User: The only tyrosine of a cold-shock protein from Sphingomonadaceae lies in a loop at the site this nanobody faces.

Target: MPRGTRHELFGILLGGDPYTVLRVADGGEWRLDCPRSCRHLLGQKVRVVGTRSDFDMLDVEQIEPA

Starting nanobody: QVQLVESGGALVQPGGSLRLSCAASGFTFSGDGSRWYRQAPGKEREWVAGIPHTGGHPSYEDSVEGRFTISRDDARNTVYLQMNSLKPEDTAVYYCTKRNWDERLLRAYFYWGQGTQVTVSS

In silico complex, binder last:
């Protein structure tokens, strides 16, 4: 999956520092560049839209309960 | 009020180098992450490079990695894009942007500068 590409992902939002983490069904984990308000969704299944900005990081554009 | 001013675009030969600058007012890059996008004629705007809002390591779109370097000067509130080994396919308008965040919708919206034209041709 090339960096700079835009993706829609579903998973469980987990805590972390300095980044939250999205755990997807295939066992992959994505660090999320997402503002602190995203942490209101910790522990929930979420839909995340963002741009892959590193090997395992998304620059988040949208996050919502799924 | 938020303003972003890109500069440094020019016509260059293949293999050449350019340094783009983006000066910001109304916010600080250090708190907000830094991002460059580009748009070639007839194409969608695409992400090129970024520094995460936490100030972690810079990251690059695959076709520019090893050739482009994003950096930030916090004292001047300015982001740079050093572009080396330029190719014709790098021809585009280059934009820096501010990701702003709607806390109610949990959705980004972006402020864009006017862009700066980079043309790479023999």
């Amino acid at each position: 999956m090339p960096r700079g590409t835009r993706h829609e992902l579903f998973g469980i939002l987990l805590g972390g520092d300095p980044y939250t983490v999205l755990r997807v069904a295939d066992g992959g984990e994505w660090r999320l560049d997402c503002p602190r308000s995203c942490r209101h969704l910790l522990g929930q299944k979420v839909r995340v839209v963002g741009t892959r900005s590193d090997f395992d990081m998304l620059d988040v554009e949208q996050i919502e309960p799924a | 009020q938020v303003q972003l001013v890109e500069s440094g675009g020019a016509l260059v030969q293949p293999g050449g180098s350019l340094r783009l600058s983006c000066a910001a007012s109304g916010f600080t890059f250090s708190g907000d992450g830094s991002r460059w996008y580009r748009q070639a004629p007839g194409k969608e705007r695409e992400w090129v490079a970024g520094i995460p809002h936490t100030g972690g390591h810079p990251s690059y779109e695959d076709s520019v990695e090893g050739r482009f370097t994003i950096s930030r000067d916090d004292a001047r509130n300015t982001v740079y894009l050093q572009m080396n080994s330029l190719k014709p396919e790098d021809t585009a308008v280059y934009y820096c942007t501010k990701r702003n965040w709607d806390e109610r919708l949990l959705r980004a919206y972006f402020y864009w500068g006017q862009g700066t034209q980079v043309t790479v041709s023999s």

How should I read the comparisons?

Advisor: Every structure and outcome here is a computed prediction, with no assay behind it. Each design is a mutation of the incumbent, the best nanobody so far, and is compared with it. Numbering is sequential along each chain, not by an antibody scheme.

User: What does W101L do in CDR3?

Advisor: It underperforms in silico. The tryptophan rests against the target's C34, P35, C38, V60 and I63, a largely nonpolar patch. Leucine yields no reliable pose, perhaps because it covers too little of that surface.

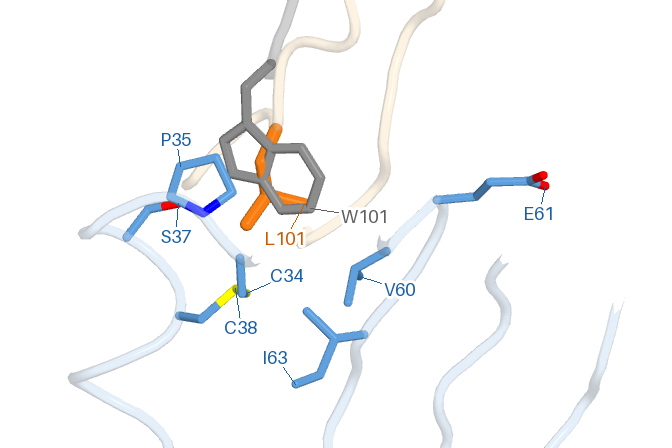
W101L, with the old side chain gray, the new one orange, and target residues including C34, P35 and I63 blue. Here and below, any dashes link polar atoms that lie close in one sampled model; only those that persist from model to model count as bonds in the text.

User: And W101K?

Advisor: This design is predicted to bind more weakly. Its placement is uncertain, but lysine would bring a flexible, charged chain to a patch that probably prefers a broad ring.

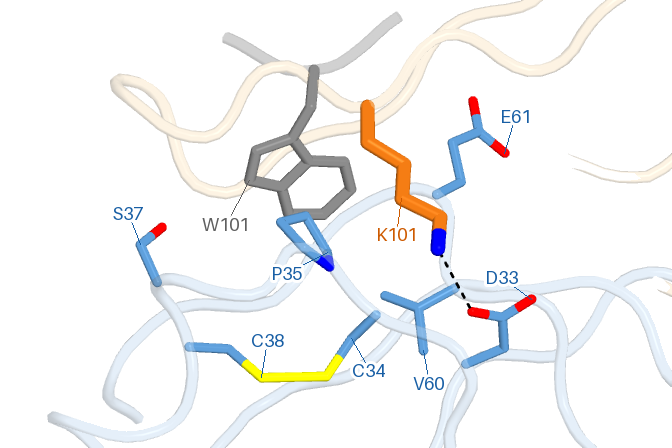
W101K beside target D33, C34, P35 and V60.

User: What about A108Y, further along CDR3?

Advisor: It underperforms in silico. Alanine sits against target E61, and their backbones share a hydrogen bond. The tyrosine design has no dependable pose; extra bulk may obstruct that close approach.

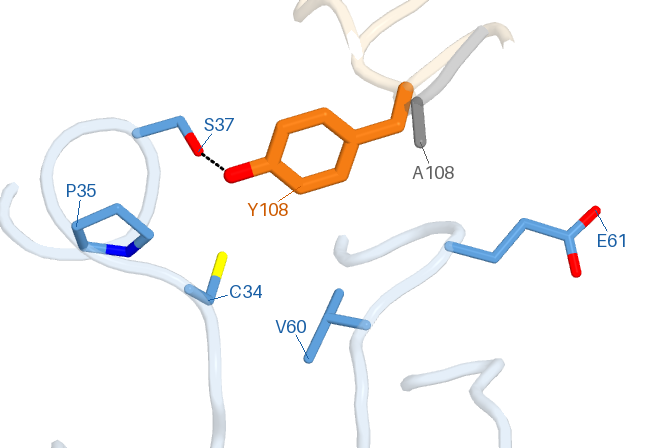
A108Y near target P35, V60 and E61.

User: How does A108H compare with the incumbent?

Advisor: Weaker binding is predicted, and the new contacts are unclear. Like tyrosine, histidine may be too large where the backbones meet.

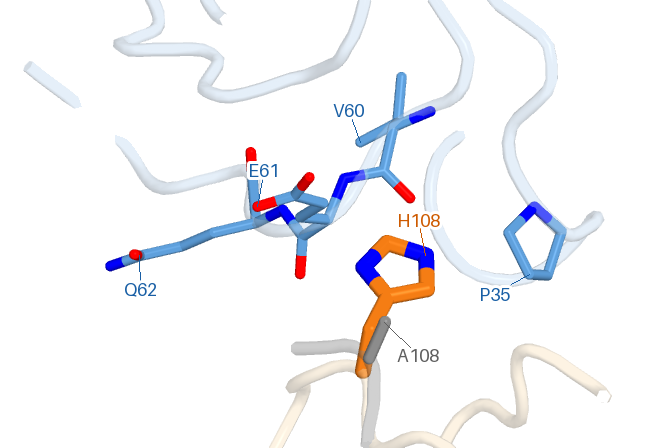
A108H laid onto the incumbent's pose, near target V60, E61 and Q62.

User: What happens with R99Y in CDR3?

Advisor: The design underperforms in silico. Arginine forms salt bridges with target D33 and D59 and hydrogen bonds to the backbone of D33 and V60. Tyrosine lacks the positive charge, which may be why no convincing complex emerges.

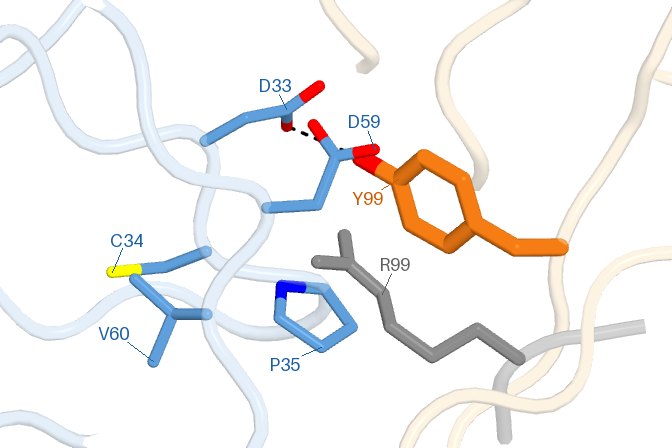
R99Y with target D33, D59 and V60.

User: And R107H, in the same loop?

Advisor: It is predicted to bind more weakly. Arginine lies against target Q62, while histidine cannot be placed with confidence. That modest contact does not readily explain the loss.

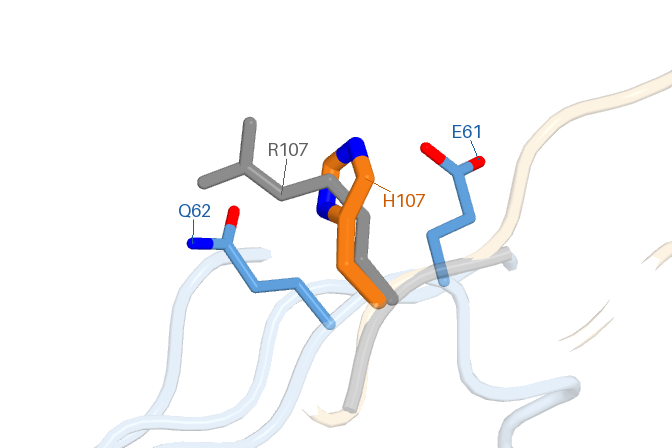
R107H beside target E61 and Q62.

User: What does H53K do in CDR2?

Advisor: It underperforms in silico. Histidine touches target D33 and hydrogen bonds to it through both backbone and side chain. Lysine leaves the pose unresolved, suggesting that opposite charge cannot replace that geometry.

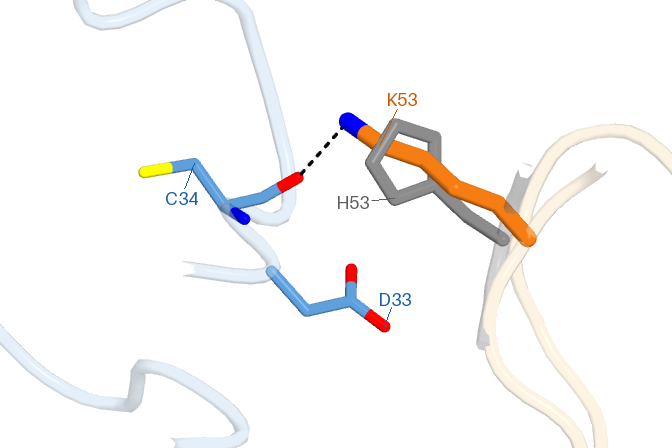
H53K beside target D33 and C34.

User: Back in CDR3, what about W101Q?

Advisor: The prediction is weaker binding, with no trustworthy arrangement of the chains. Polar glutamine is probably a poor substitute for tryptophan on the nonpolar patch.

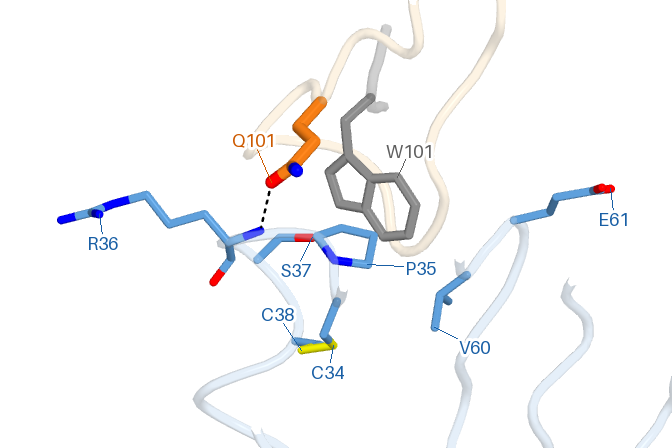
W101Q near target C34, P35, C38 and V60.

User: And W101A?

Advisor: This also underperforms in silico, so the starting design remains the incumbent. Alanine removes the whole ring system and gives no settled pose, consistent with the patch needing broad coverage.

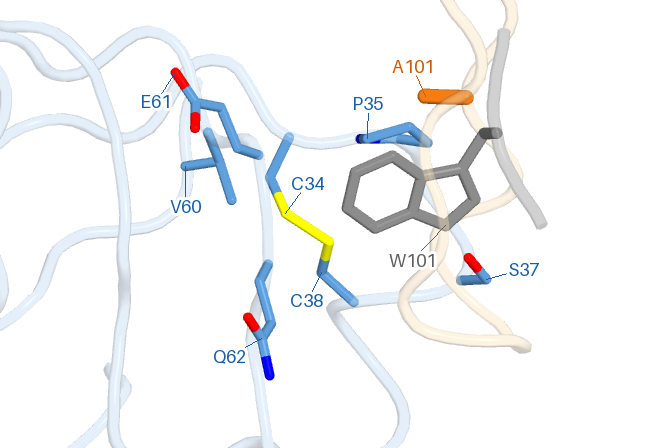
W101A laid onto the incumbent's pose, near target C34, P35, C38 and V60.

User: How does P52S fare in CDR2?

Advisor: It outperforms the start in silico and becomes the incumbent. Proline only rests against target Y19, whereas serine keeps that contact and adds a hydrogen bond. Elsewhere, binder R35 stops packing against target D59 but gains a hydrogen bond to T51 and a salt bridge with E61, and binder H57 gains a hydrogen bond to target D54. The benefit may come from both the hydroxyl and a loop freer to settle.

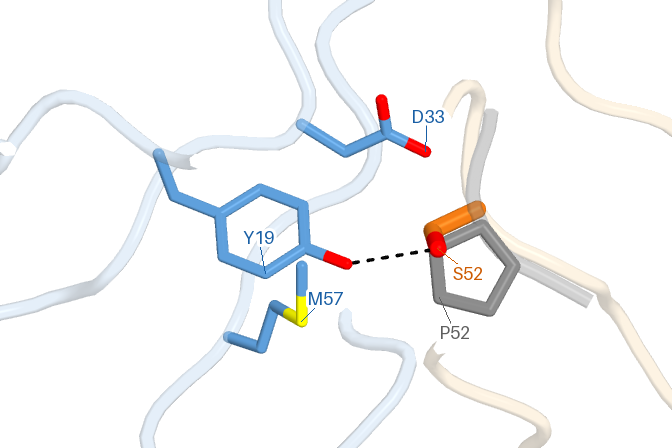
P52S with target Y19, D33 and M57.

User: What about F110Q in CDR3?

Advisor: It is predicted to bind more weakly than the new incumbent. Phenylalanine leans on target E61, possibly covering the nonpolar part of its side chain. With glutamine, the docking becomes uncertain.

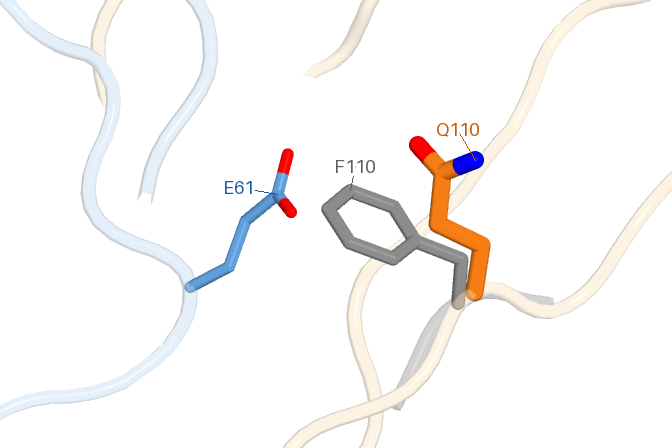
F110Q laid onto the incumbent's pose, beside target E61.

User: And E103D, also in CDR3?

Advisor: Tighter binding is predicted, and the mutation is carried forward with P52S. Glutamate hydrogen bonds to S37 in a target helix; aspartate keeps the bond and also nestles against that serine. With charge unchanged, the shorter chain probably fits better.

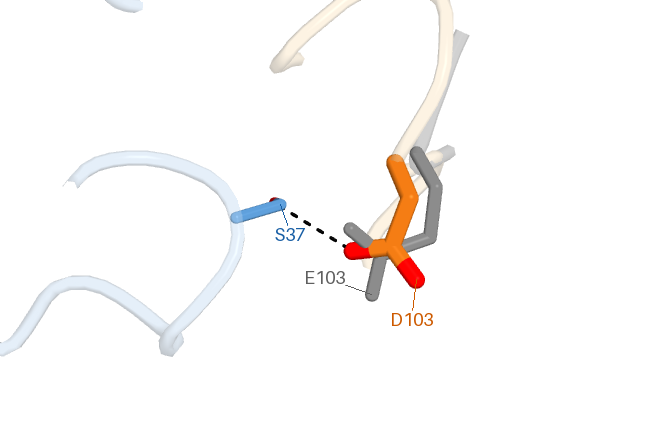
E103D beside target S37.

User: What does R99Y do on this background?

Advisor: It underperforms in silico by a wide margin. Here arginine presses against target D33 and P35, in addition to its salt bridges and hydrogen bonds. Tyrosine again gives no credible pose, supporting a need for positive charge between target D33 and D59.

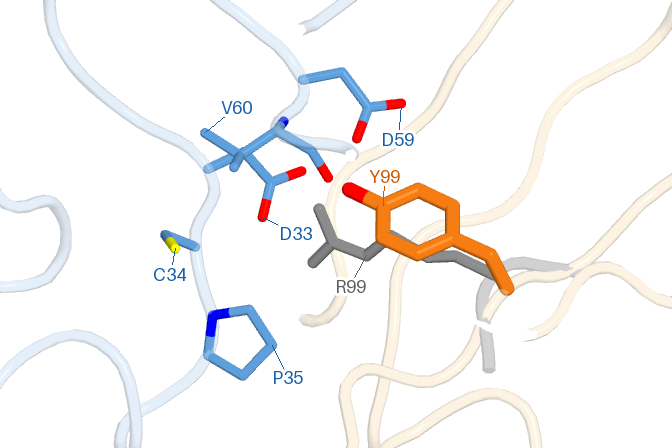
R99Y laid onto the incumbent's pose, with target D33, P35 and D59.

User: How about Y109T in CDR3?

Advisor: This design outperforms the incumbent in silico and replaces it, retaining P52S and E103D. Neither tyrosine nor threonine makes a lasting contact with the target, so the contacts do not explain the gain.

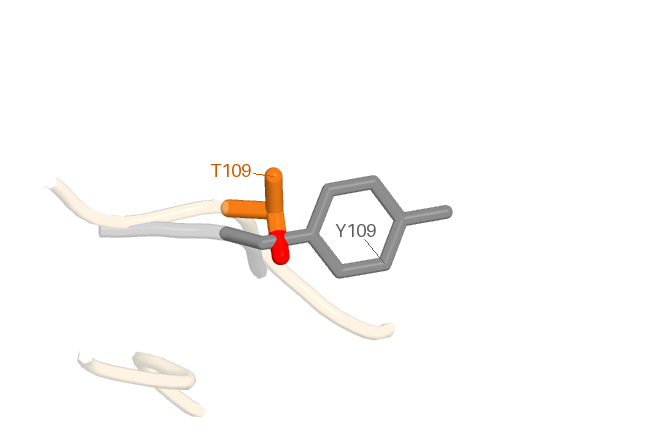
Y109T, with no target residue close enough to be drawn.

User: What happens with S52R in CDR2?

Advisor: It is predicted to bind more weakly. Arginine loses serine's hydrogen bond to target Y19, though it touches Y19 and M57, forms salt bridges with D33 and D59, and hydrogen bonds to S53. Meanwhile, binder R35 loses its links to target T51 and E61, and binder H53 comes away from target Y19. The new arginine may compete for acidic groups that the binder already engages.

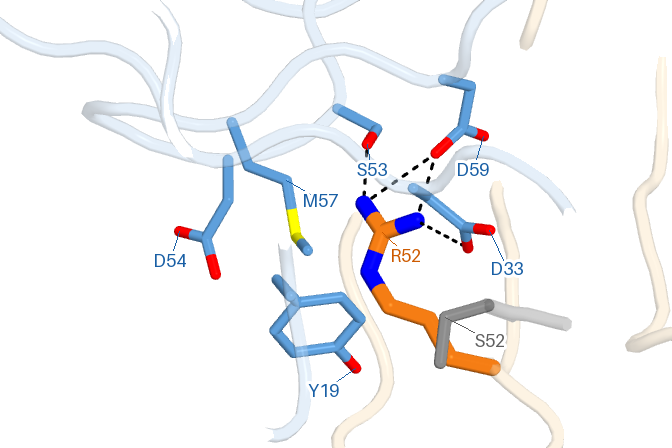
S52R among target Y19, D33, S53, M57 and D59.

User: And S52K?

Advisor: It too underperforms in silico, so serine stays. Lysine makes the same bonds as arginine to target D33, D59 and S53, but gives up Y19 altogether, and binder R35 and H53 suffer the same losses. New salt bridges apparently do not repay the contacts they displace.

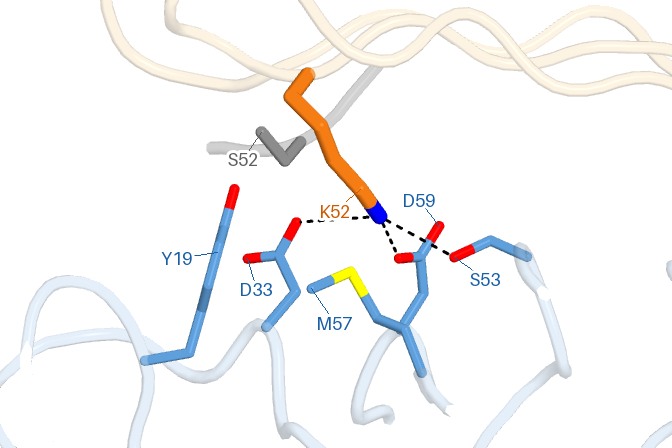
S52K among target Y19, D33, S53 and D59.

User: What does R35N do in CDR1?

Advisor: Binding is predicted to be much weaker. Arginine hydrogen bonds to target T51 and forms salt bridges with D59 and E61, while asparagine manages only a hydrogen bond to D59. Packing also lapses between binder T54 and target Y19, and between binder R99 and target D33. A short, neutral side chain seems unable to span this acidic surface.

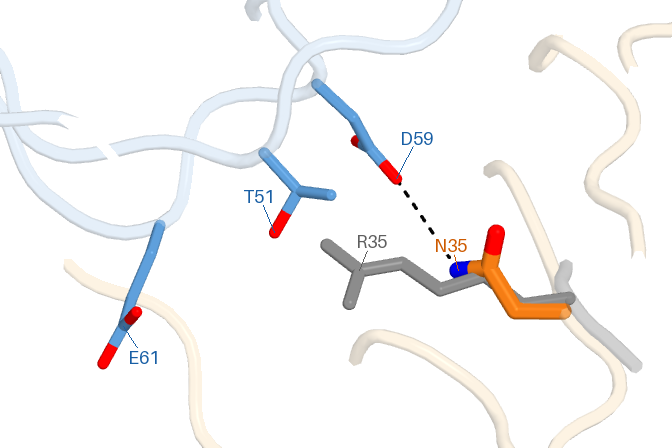
R35N with target T51, D59 and E61.

User: Which design ranks highest overall?

Advisor: The one combining P52S, E103D and Y109T. It far outperforms the start in silico, although its interface is predicted with only moderate confidence.

Its sequence: QVQLVESGGALVQPGGSLRLSCAASGFTFSGDGSRWYRQAPGKEREWVAGISHTGGHPSYEDSVEGRFTISRDDARNTVYLQMNSLKPEDTAVYYCTKRNWDDRLLRATFYWGQGTQVTVSS

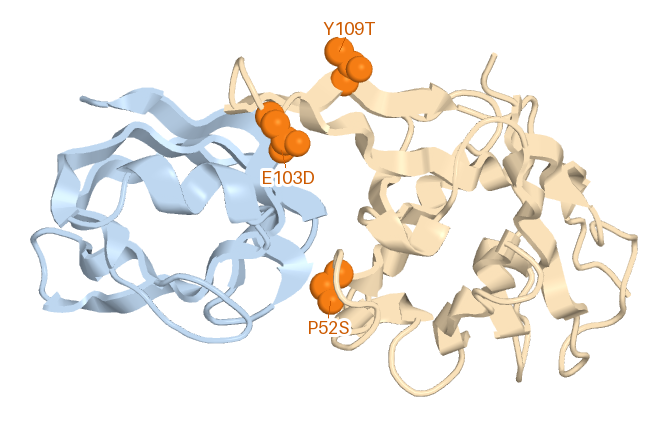
The whole final complex, with the target pale blue, the binder pale orange, and the side chains from P52S, E103D and Y109T as orange spheres.

User: What does this target want from a binder?

Advisor: The predictions favor long, positive side chains at binder R35 and R99, facing the target's acidic D33, D59 and E61, and a broad aromatic at binder W101 over the nonpolar patch. In CDR2 they favor a small hydrogen-bonding S52 against target Y19, and H53 against target D33. In CDR3 they prefer the short acid D103 at target S37, the small A108 and aromatic F110 at target E61, and R107 at target Q62. Threonine beats tyrosine at binder position 109, for unclear reasons.

The modelled interface also pairs the backbone of binder L106 with target I63, and sets binder W47, D62 and E65 against target R3, though no mutation here tests these contacts.

The predictions argue against shrinking binder W101, putting a bulky ring at 108, removing the charge at 35 or 99, or adding a long, positive side chain at 52 or 53, even with acidic target residues nearby.